Shaping an antibody Fv against a nuclear transport factor 2 family protein

The target is a nuclear transport factor 2 family protein from Bacteroidota: MKQIKQTIEAFVKGGDTNDKELLDKVVHPAYQNIQDGFFKEKGIYVISKTEYLDLVDKKTFGGSPRTIHYESLEQMGNIAIAKVVLESKYLKFFSTIVSVFESDRWLVISNIPIVEIKEPIA

The starting binder is an antibody Fv: VH: EVQLVESGGGLVQPGGSLKLSCAASGFSIFGSWMNWVRQAPGKGLEWVARINTILNDYDTYYADSVKDRFTISRDDSKNTAYLQMNNLKTEDTAVYYCARLEPLRGKNYQYWGQGTLVTVSS VL: QTVVTQEPSLTVSPGGTVTLTCGSSTGAVTDDNYANWVQQKPGQAPRGLIGSTNKRFSGTPARFSGSLLGGKAALTLSGVQPEDEAEYYCLLNLNDATVFGGGTKLTVL

Structure prediction before any mutation:
Amino acid sequence: MKQIKQTIEAFVKGGDTNDKELLDKVVHPAYQNIQDGFFKEKGIYVISKTEYLDLVDKKTFGGSPRTIHYESLEQMGNIAIAKVVLESKYLKFFSTIVSVFESDRWLVISNIPIVEIKEPIA
Amino acid sequence: EVQLVESGGGLVQPGGSLKLSCAASGFSIFGSWMNWVRQAPGKGLEWVARINTILNDYDTYYADSVKDRFTISRDDSKNTAYLQMNNLKTEDTAVYYCARLEPLRGKNYQYWGQGTLVTVSS
Amino acid sequence: QTVVTQEPSLTVSPGGTVTLTCGSSTGAVTDDNYANWVQQKPGQAPRGLIGSTNKRFSGTPARFSGSLLGGKAALTLSGVQPEDEAEYYCLLNLNDATVFGGGTKLTVL
Repeated sequence: MKQIKQTIEAFVKGGDTNDKELLDKVVHPAYQNIQDGFFKEKGIYVISKTEYLDLVDKKTFGGSPRTIHYESLEQMGNIAIAKVVLESKYLKFFSTIVSVFESDRWLVISNIPIVEIKEPIA
Repeated sequence: EVQLVESGGGLVQPGGSLKLSCAASGFSIFGSWMNWVRQAPGKGLEWVARINTILNDYDTYYADSVKDRFTISRDDSKNTAYLQMNNLKTEDTAVYYCARLEPLRGKNYQYWGQGTLVTVSS
Repeated sequence: QTVVTQEPSLTVSPGGTVTLTCGSSTGAVTDDNYANWVQQKPGQAPRGLIGSTNKRFSGTPARFSGSLLGGKAALTLSGVQPEDEAEYYCLLNLNDATVFGGGTKLTVL
């Protein structure tokens, strides 16, 4: 449980700090980001590990500090499923993050984010 | 057809202010990094400012020569970027160009506006 | 402060080959600098030609090519045409800034 949270937090921090090398260490080779919509373009988008690391390295994604709130974390053997709320200055992310235990470590293998734009602060 | 149209240039005294607009058409600026680049008479191109997307918390970046005097902003609902220029100096005299970068497609200065002339003179 | 250096001027005959270079004061230019090449003719707005080191934009003639050469970004024109007479700027993308070179005036005669 503690190691699973550490892996998820490193995954989030890797995006938040544009740290391609940290992401490479905690993201599984078969990783898929699965999301509905992309830069206001509708449809299902699947983003591989290589693509995600490149988007973060280029600062297309990431660079915004986010707080993490766990709504649930369930472990089923070597698979863990976390539902988290991530919050940055302008955005809320309702994410399902799947991790797997492989070769003595936990790795993030999937992220399924729903992104909401926050209401302006008056 | 992708177009960027700058406006708001003119003659102003030193210490004065102007606000430039860059109206985009043929695409949504929502997913674009927006830039201002200027060219003093008979001189080369000088990058002035950039504003990133909501995915990057609208982070802003400025050339040292304009920091604390100029403010870049955007209104995605109006498909427009702005440059607020305060405490103008004679060395700010230039044609100001708006340039679009699409961060998904690299950091490419492919699309430029026609420019708007700012003259700072006593 | 990073300075981007270009040849001030170059001359080439029609049909000839010329290479423009773009160096950085802080080290070798790599693909992580996302070098761009921009053309500007007198009295006109700048026109993007190449980005991400070697990616020609739509409408850029095939005689223009980008590369990394000896720790610099390079723009090579092969089979130069009279209409290629222009000023050429390179730029490097840094994390917190974009830095333009001083420009190269290309004369075709």

Numbering runs sequentially along each chain. Binder residues carry VH or VL, and residues without a prefix belong to the target. All structures and binding outcomes here are computed, and none is measured.

The site offers a hydrophobic patch that includes F38, F39, F61, Y90, L91 and I117, alongside polar residues such as E41, K58, K59, T60 and S64. At the start, VH F30, VH I54, VH L55 and VH L104 lie against the patch. VH N56 and VH D57 supply hydrogen bonds, while VH W33 and VL N95 touch K59. Each round makes replacements in the running best and is compared with it.

What happens with VH F30M, in CDR-H1? The design ranks higher and becomes the running best. Phenylalanine touches F39, K40 and I117, and methionine keeps F39 and I117. Nearby, VH I54 gains F39 and VH L55 gains F38, while VH L104 trades F39 and T60 for the target's L55. A flexible side chain may let its neighbours settle more closely against the patch.

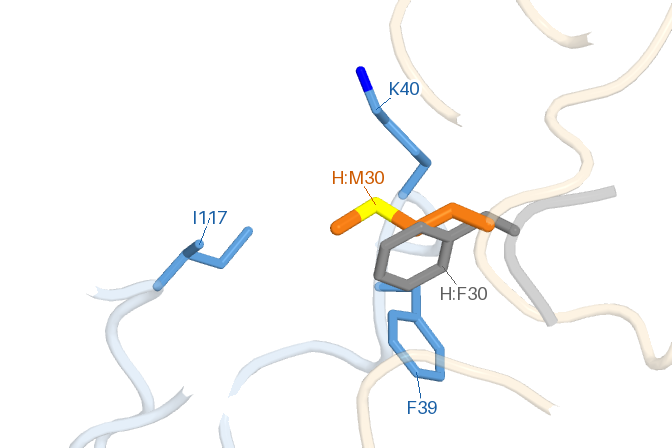
VH F30M is shown with F39, K40 and I117, with the old side chain gray, the new one orange and target residues blue. Here and below, any dashes link polar atoms that lie close in one sampled model; only those that persist from model to model count as bonds in the text.

How does VH I54D/P103T, spanning CDR-H2 and CDR-H3, fare? It ranks far lower and is dropped. VH I54 normally sits among F39, Y90, L91 and I117, and VH P103 meets T60 with a backbone hydrogen bond. The variant cannot be placed reliably on the target. Burying a charge among hydrophobic residues is a plausible cause, though the proline's loss may also matter.

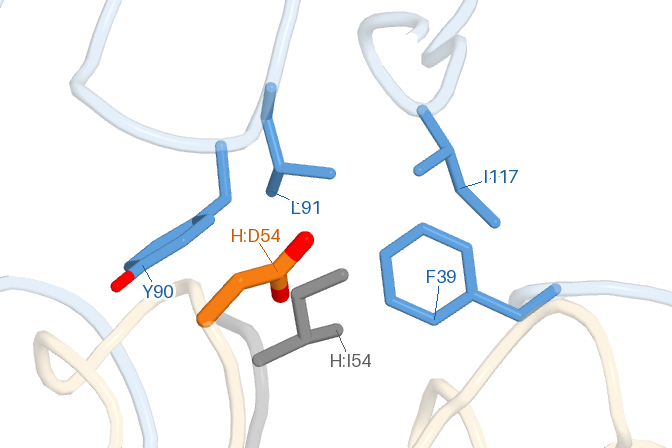
VH I54D is shown with F39, Y90, L91 and I117.

What about VH W33S in CDR-H1 with VL D96Q in CDR-L3? The pair ranks lower, so the running best stands. Both original residues engage K59, tryptophan by packing and aspartate through a salt bridge. Serine finds no lasting contact, and glutamine touches K59 without pairing its charge. Backbone hydrogen bonds to S64 and T60 also disappear, suggesting a looser hold on this target loop.

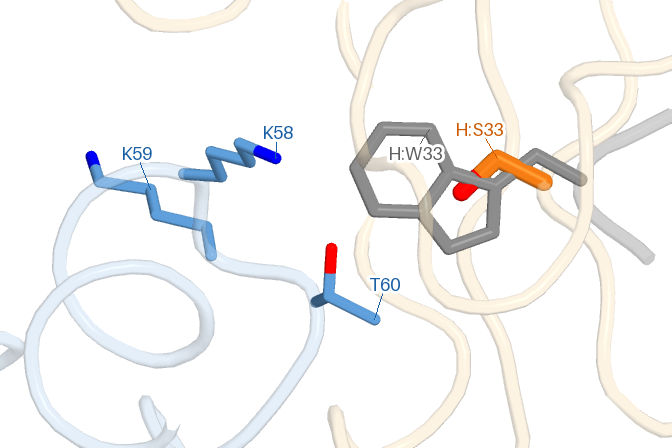
VH W33S is shown with K58, K59 and T60.

Where does VH E102W/K107R, in CDR-H3, land? It ranks higher, and both replacements carry forward. The glutamate has no stable target partner, whereas tryptophan rests against F38 and E41. Arginine keeps the lysine's hydrogen bond to the K58 backbone. Elsewhere, VH L104 reaches Y45, and VH R105 bonds to the V46 backbone and pairs with E51, although CDR-H2 loses hydrogen bonds to G62 and S64. The broader CDR-H3 footprint probably helps, but neither replacement is tested alone.

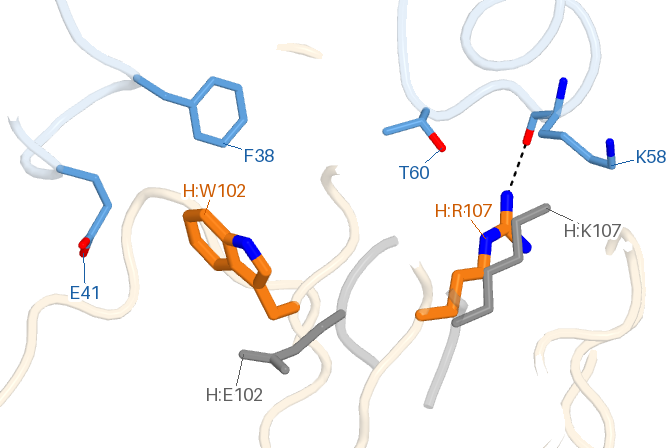
VH E102W/K107R is shown with F38, E41, K58 and T60.

What does VH G31S do in CDR-H1? The result ranks lower, and glycine stays. Glycine only grazes F38 and F39, while serine contacts F38 and hydrogen-bonds to E41. However, VH W102 loses F38 and VH R105 loses its bond to V46. The new local contacts seem to come at the expense of more useful ones.

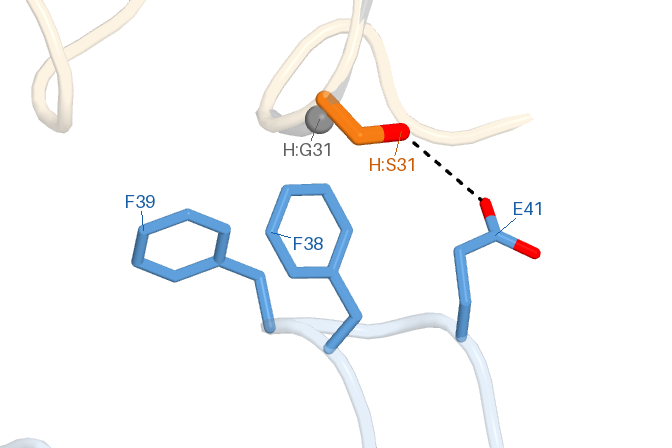
VH G31S is shown with F38, F39 and E41.

What if VH M30F restores the starting residue? This ranks far lower, so methionine remains. Methionine now touches K40 as well as F39 and I117, and phenylalanine keeps only the latter two. That difference hardly explains so large a fall, but methionine is preferred in both backgrounds.

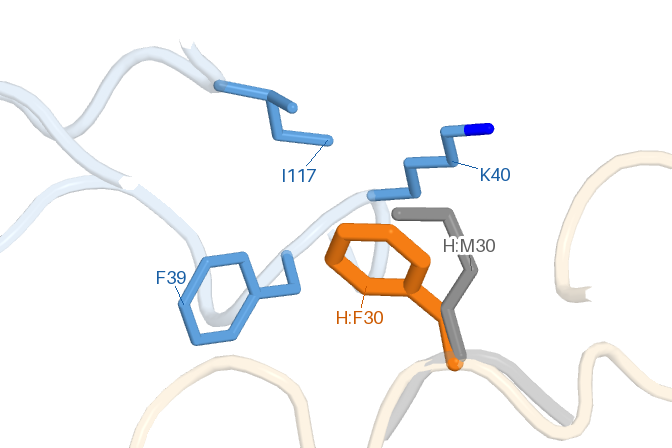
VH M30F is shown with F39, K40 and I117.

How does VH G31S/R105S compare? It ranks lower and is set aside. VH S31 again meets F38, while VH S105 gives up the arginine's links to V46 and E51. VH W102 and VH L104 also lose packing, though a bond to S64 and a salt bridge to K59 return. Because VH G31S ranks lower by itself, the arginine's share is uncertain.

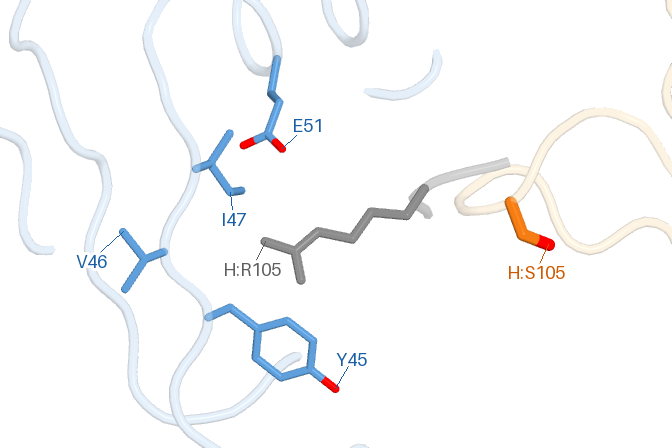
VH R105S is shown with Y45, V46, I47 and E51.

What comes of VH T53I/D57N, in CDR-H2? The design ranks higher and takes over as the running best. Threonine only brushes F39, whereas isoleucine lies against both F38 and F39. Asparagine preserves the aspartate's hydrogen bond to S64 and its contact with Y90, and VH R100 gains a salt bridge to E41. Fuller coverage of the aromatic rings is a likely explanation, although removing the aspartate's charge could contribute.

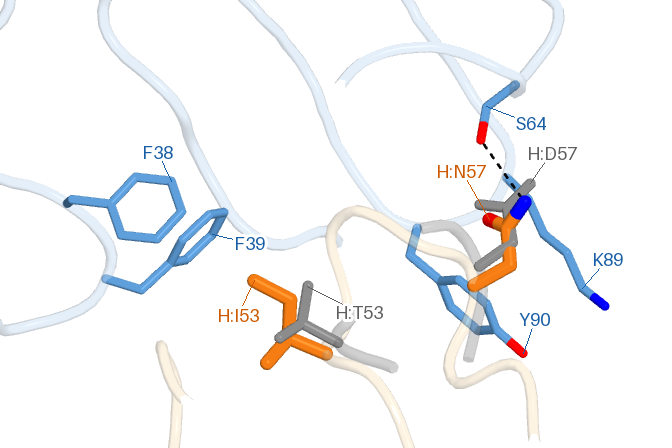
VH T53I/D57N is shown with F38, F39, S64 and Y90.

How does the same loop respond to VH N56F? The variant ranks far lower and is discarded. Asparagine hydrogen-bonds to the T60 backbone, which a phenylalanine side chain cannot do. No dependable binding arrangement emerges, so the lost bond and the added bulk are only possible causes.

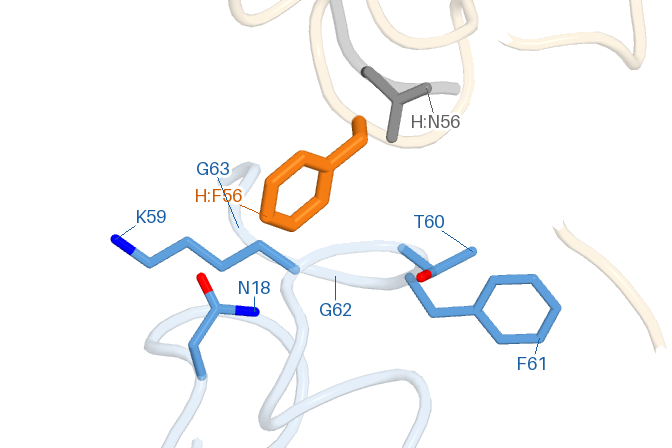
VH N56F is shown with K59, T60, F61 and G62.

What follows from VH M30L/P103V? The ranking is about level, and the running best is unchanged. Leucine covers F39, K40 and I117 just as methionine does. Valine makes fuller contact with T60 than proline, while VH L55 loses F93. VH position 30 appears to accept either aliphatic side chain, unless the two replacements offset each other.

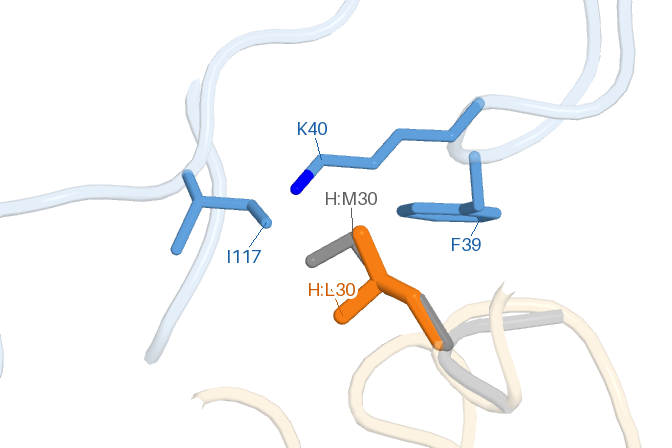
VH M30L is shown with F39, K40 and I117.

What about a larger side chain in CDR-H2, VH L55W? It ranks far lower, and leucine stays. Leucine nestles among F38, F39, F61 and F93. Tryptophan adds L91 and V115 but loses F38, and the salt bridge from VH R100 to E41 goes too. Shape seems to count for more here than reach.

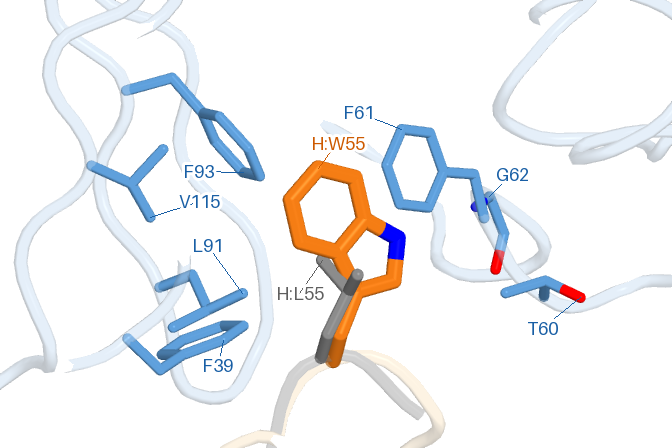
VH L55W is shown with F39, F61, L91, F93 and V115.

Where does VH I54R with VL N95E, in CDR-L3, leave the design? It ranks far lower, and neither is kept. Arginine retains Y90, L91 and I117 and bonds to the K118 backbone, but loses F39, while VH N57 slips off Y90. Glutamate forms a salt bridge to K59, where asparagine merely skims K58. The new polar links apparently cannot repay the cost of putting a charge on the hydrophobic patch.

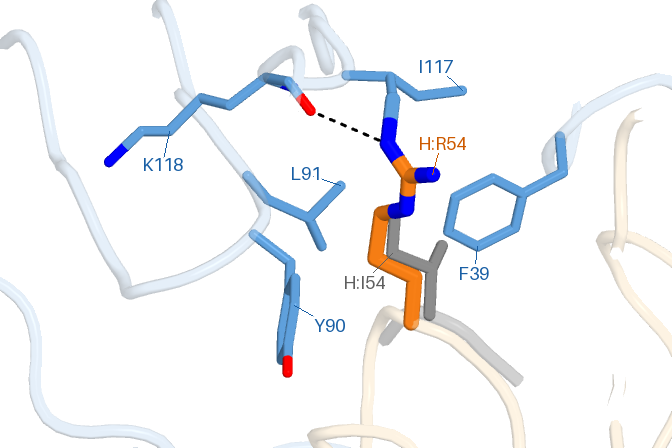
VH I54R is shown with F39, Y90, L91, I117 and K118.

How does VH G31Q/L55F turn out? Ranked far lower, it is left behind. Unlike glycine, glutamine bonds to the F38 backbone and rests on F39. Phenylalanine exchanges the leucine's F61 contact for L91 and V115. Meanwhile VH S28 loses K40, VH M30 loses I117 and VH R100 loses E41. Extra bulk at either position may push the surrounding loops out of place.

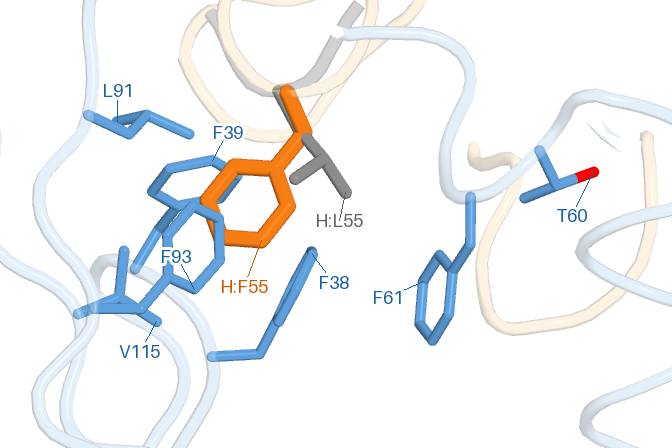
VH L55F is shown with F38, F39, F61, L91, F93 and V115.

What is the effect of VH L55K/R105H? The pair ranks far lower and is not adopted. The model gives no trustworthy placement, so the new contacts are unknown. Lysine would bring a charge into the leucine's aromatic surroundings, and the shorter, mostly neutral histidine would probably give up the arginine's links to V46 and E51.

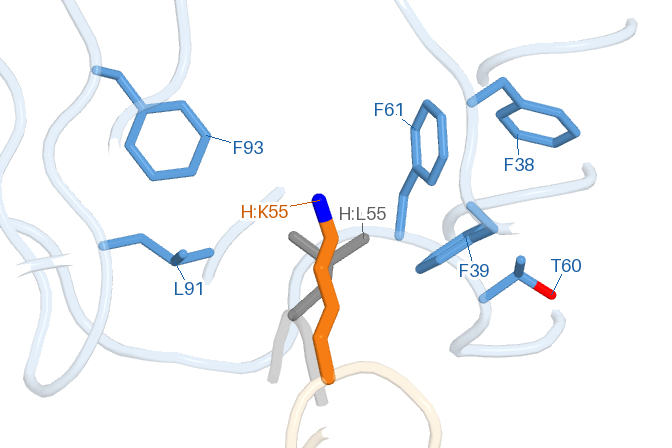
VH L55K is shown with F38, F39, F61 and F93.

What happens with VH F27Y, in CDR-H1? It ranks about the same, and the running best keeps phenylalanine. Either ring makes only glancing contact with E41, so the added hydroxyl seems to have little to do. VH R100 loses its salt bridge to E41 here too, which suggests that this loss alone does not explain the earlier large falls.

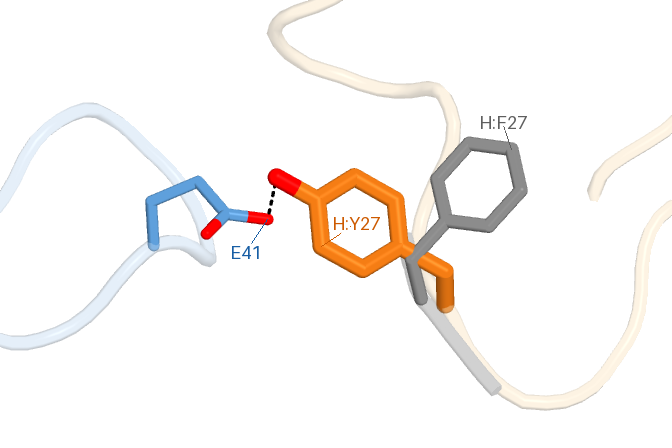
VH F27Y is shown with E41.

How does VH N56D with VL N95Y fare? The combination ranks far lower and is dropped. Aspartate loses the asparagine's bond to the T60 backbone and only skims K59, G62 and S64. Tyrosine gains packing and a hydrogen bond with K59, while VH W102 loses F38. Both replacements tried at VH N56 remove a side-chain hydrogen-bond donor, which may be their shared problem, though the tyrosine's effect is not isolated.

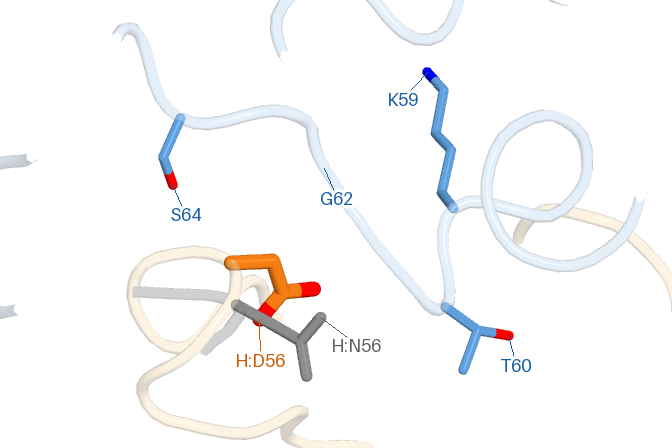
VH N56D is shown with K59, T60, G62 and S64.

The overall best design carries VH F30M/T53I/D57N/E102W/K107R with VL unchanged. It ranks far higher than the start, and its interface is predicted with confidence.

Its sequence is: VH: EVQLVESGGGLVQPGGSLKLSCAASGFSIMGSWMNWVRQAPGKGLEWVARINIILNNYDTYYADSVKDRFTISRDDSKNTAYLQMNNLKTEDTAVYYCARLWPLRGRNYQYWGQGTLVTVSS VL: QTVVTQEPSLTVSPGGTVTLTCGSSTGAVTDDNYANWVQQKPGQAPRGLIGSTNKRFSGTPARFSGSLLGGKAALTLSGVQPEDEAEYYCLLNLNDATVFGGGTKLTVL

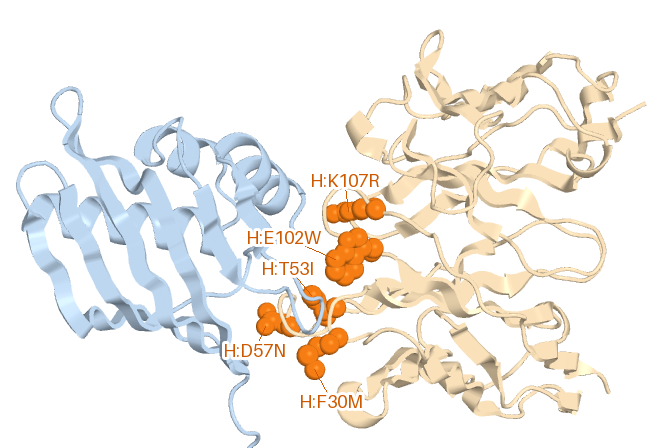
The whole final complex is shown with the target pale blue, the binder pale orange and the side chains that differ from the start as orange spheres.

The predictions favor a binder that covers this target's hydrophobic patch with medium-sized aliphatic side chains. That means methionine, or perhaps leucine, at VH 30, isoleucine at VH 53 and VH 54, and leucine at VH 55. VH W102 and VH L104 extend the cover around F38, and glycine is preferred at VH 31.

Around that core, they favor polar partners: VH N56 for the T60 backbone, VH N57 for S64, VH R105 for V46 and E51, and VH R107 for the K58 backbone. VH W33 rests on T60, VL D32 pairs with K58, and VL Y34 hydrogen-bonds to D54. Several of these preferences rest on paired replacements or on modelled contacts alone.

The predictions argue against charges at VH 54 or VH 55, aromatic rings at VH 30 or VH 55, the larger residues tried at VH 31, and giving up the amide at VH 56. An extra contact is no sure route to better predicted binding when it disturbs the fit around F38 and F39.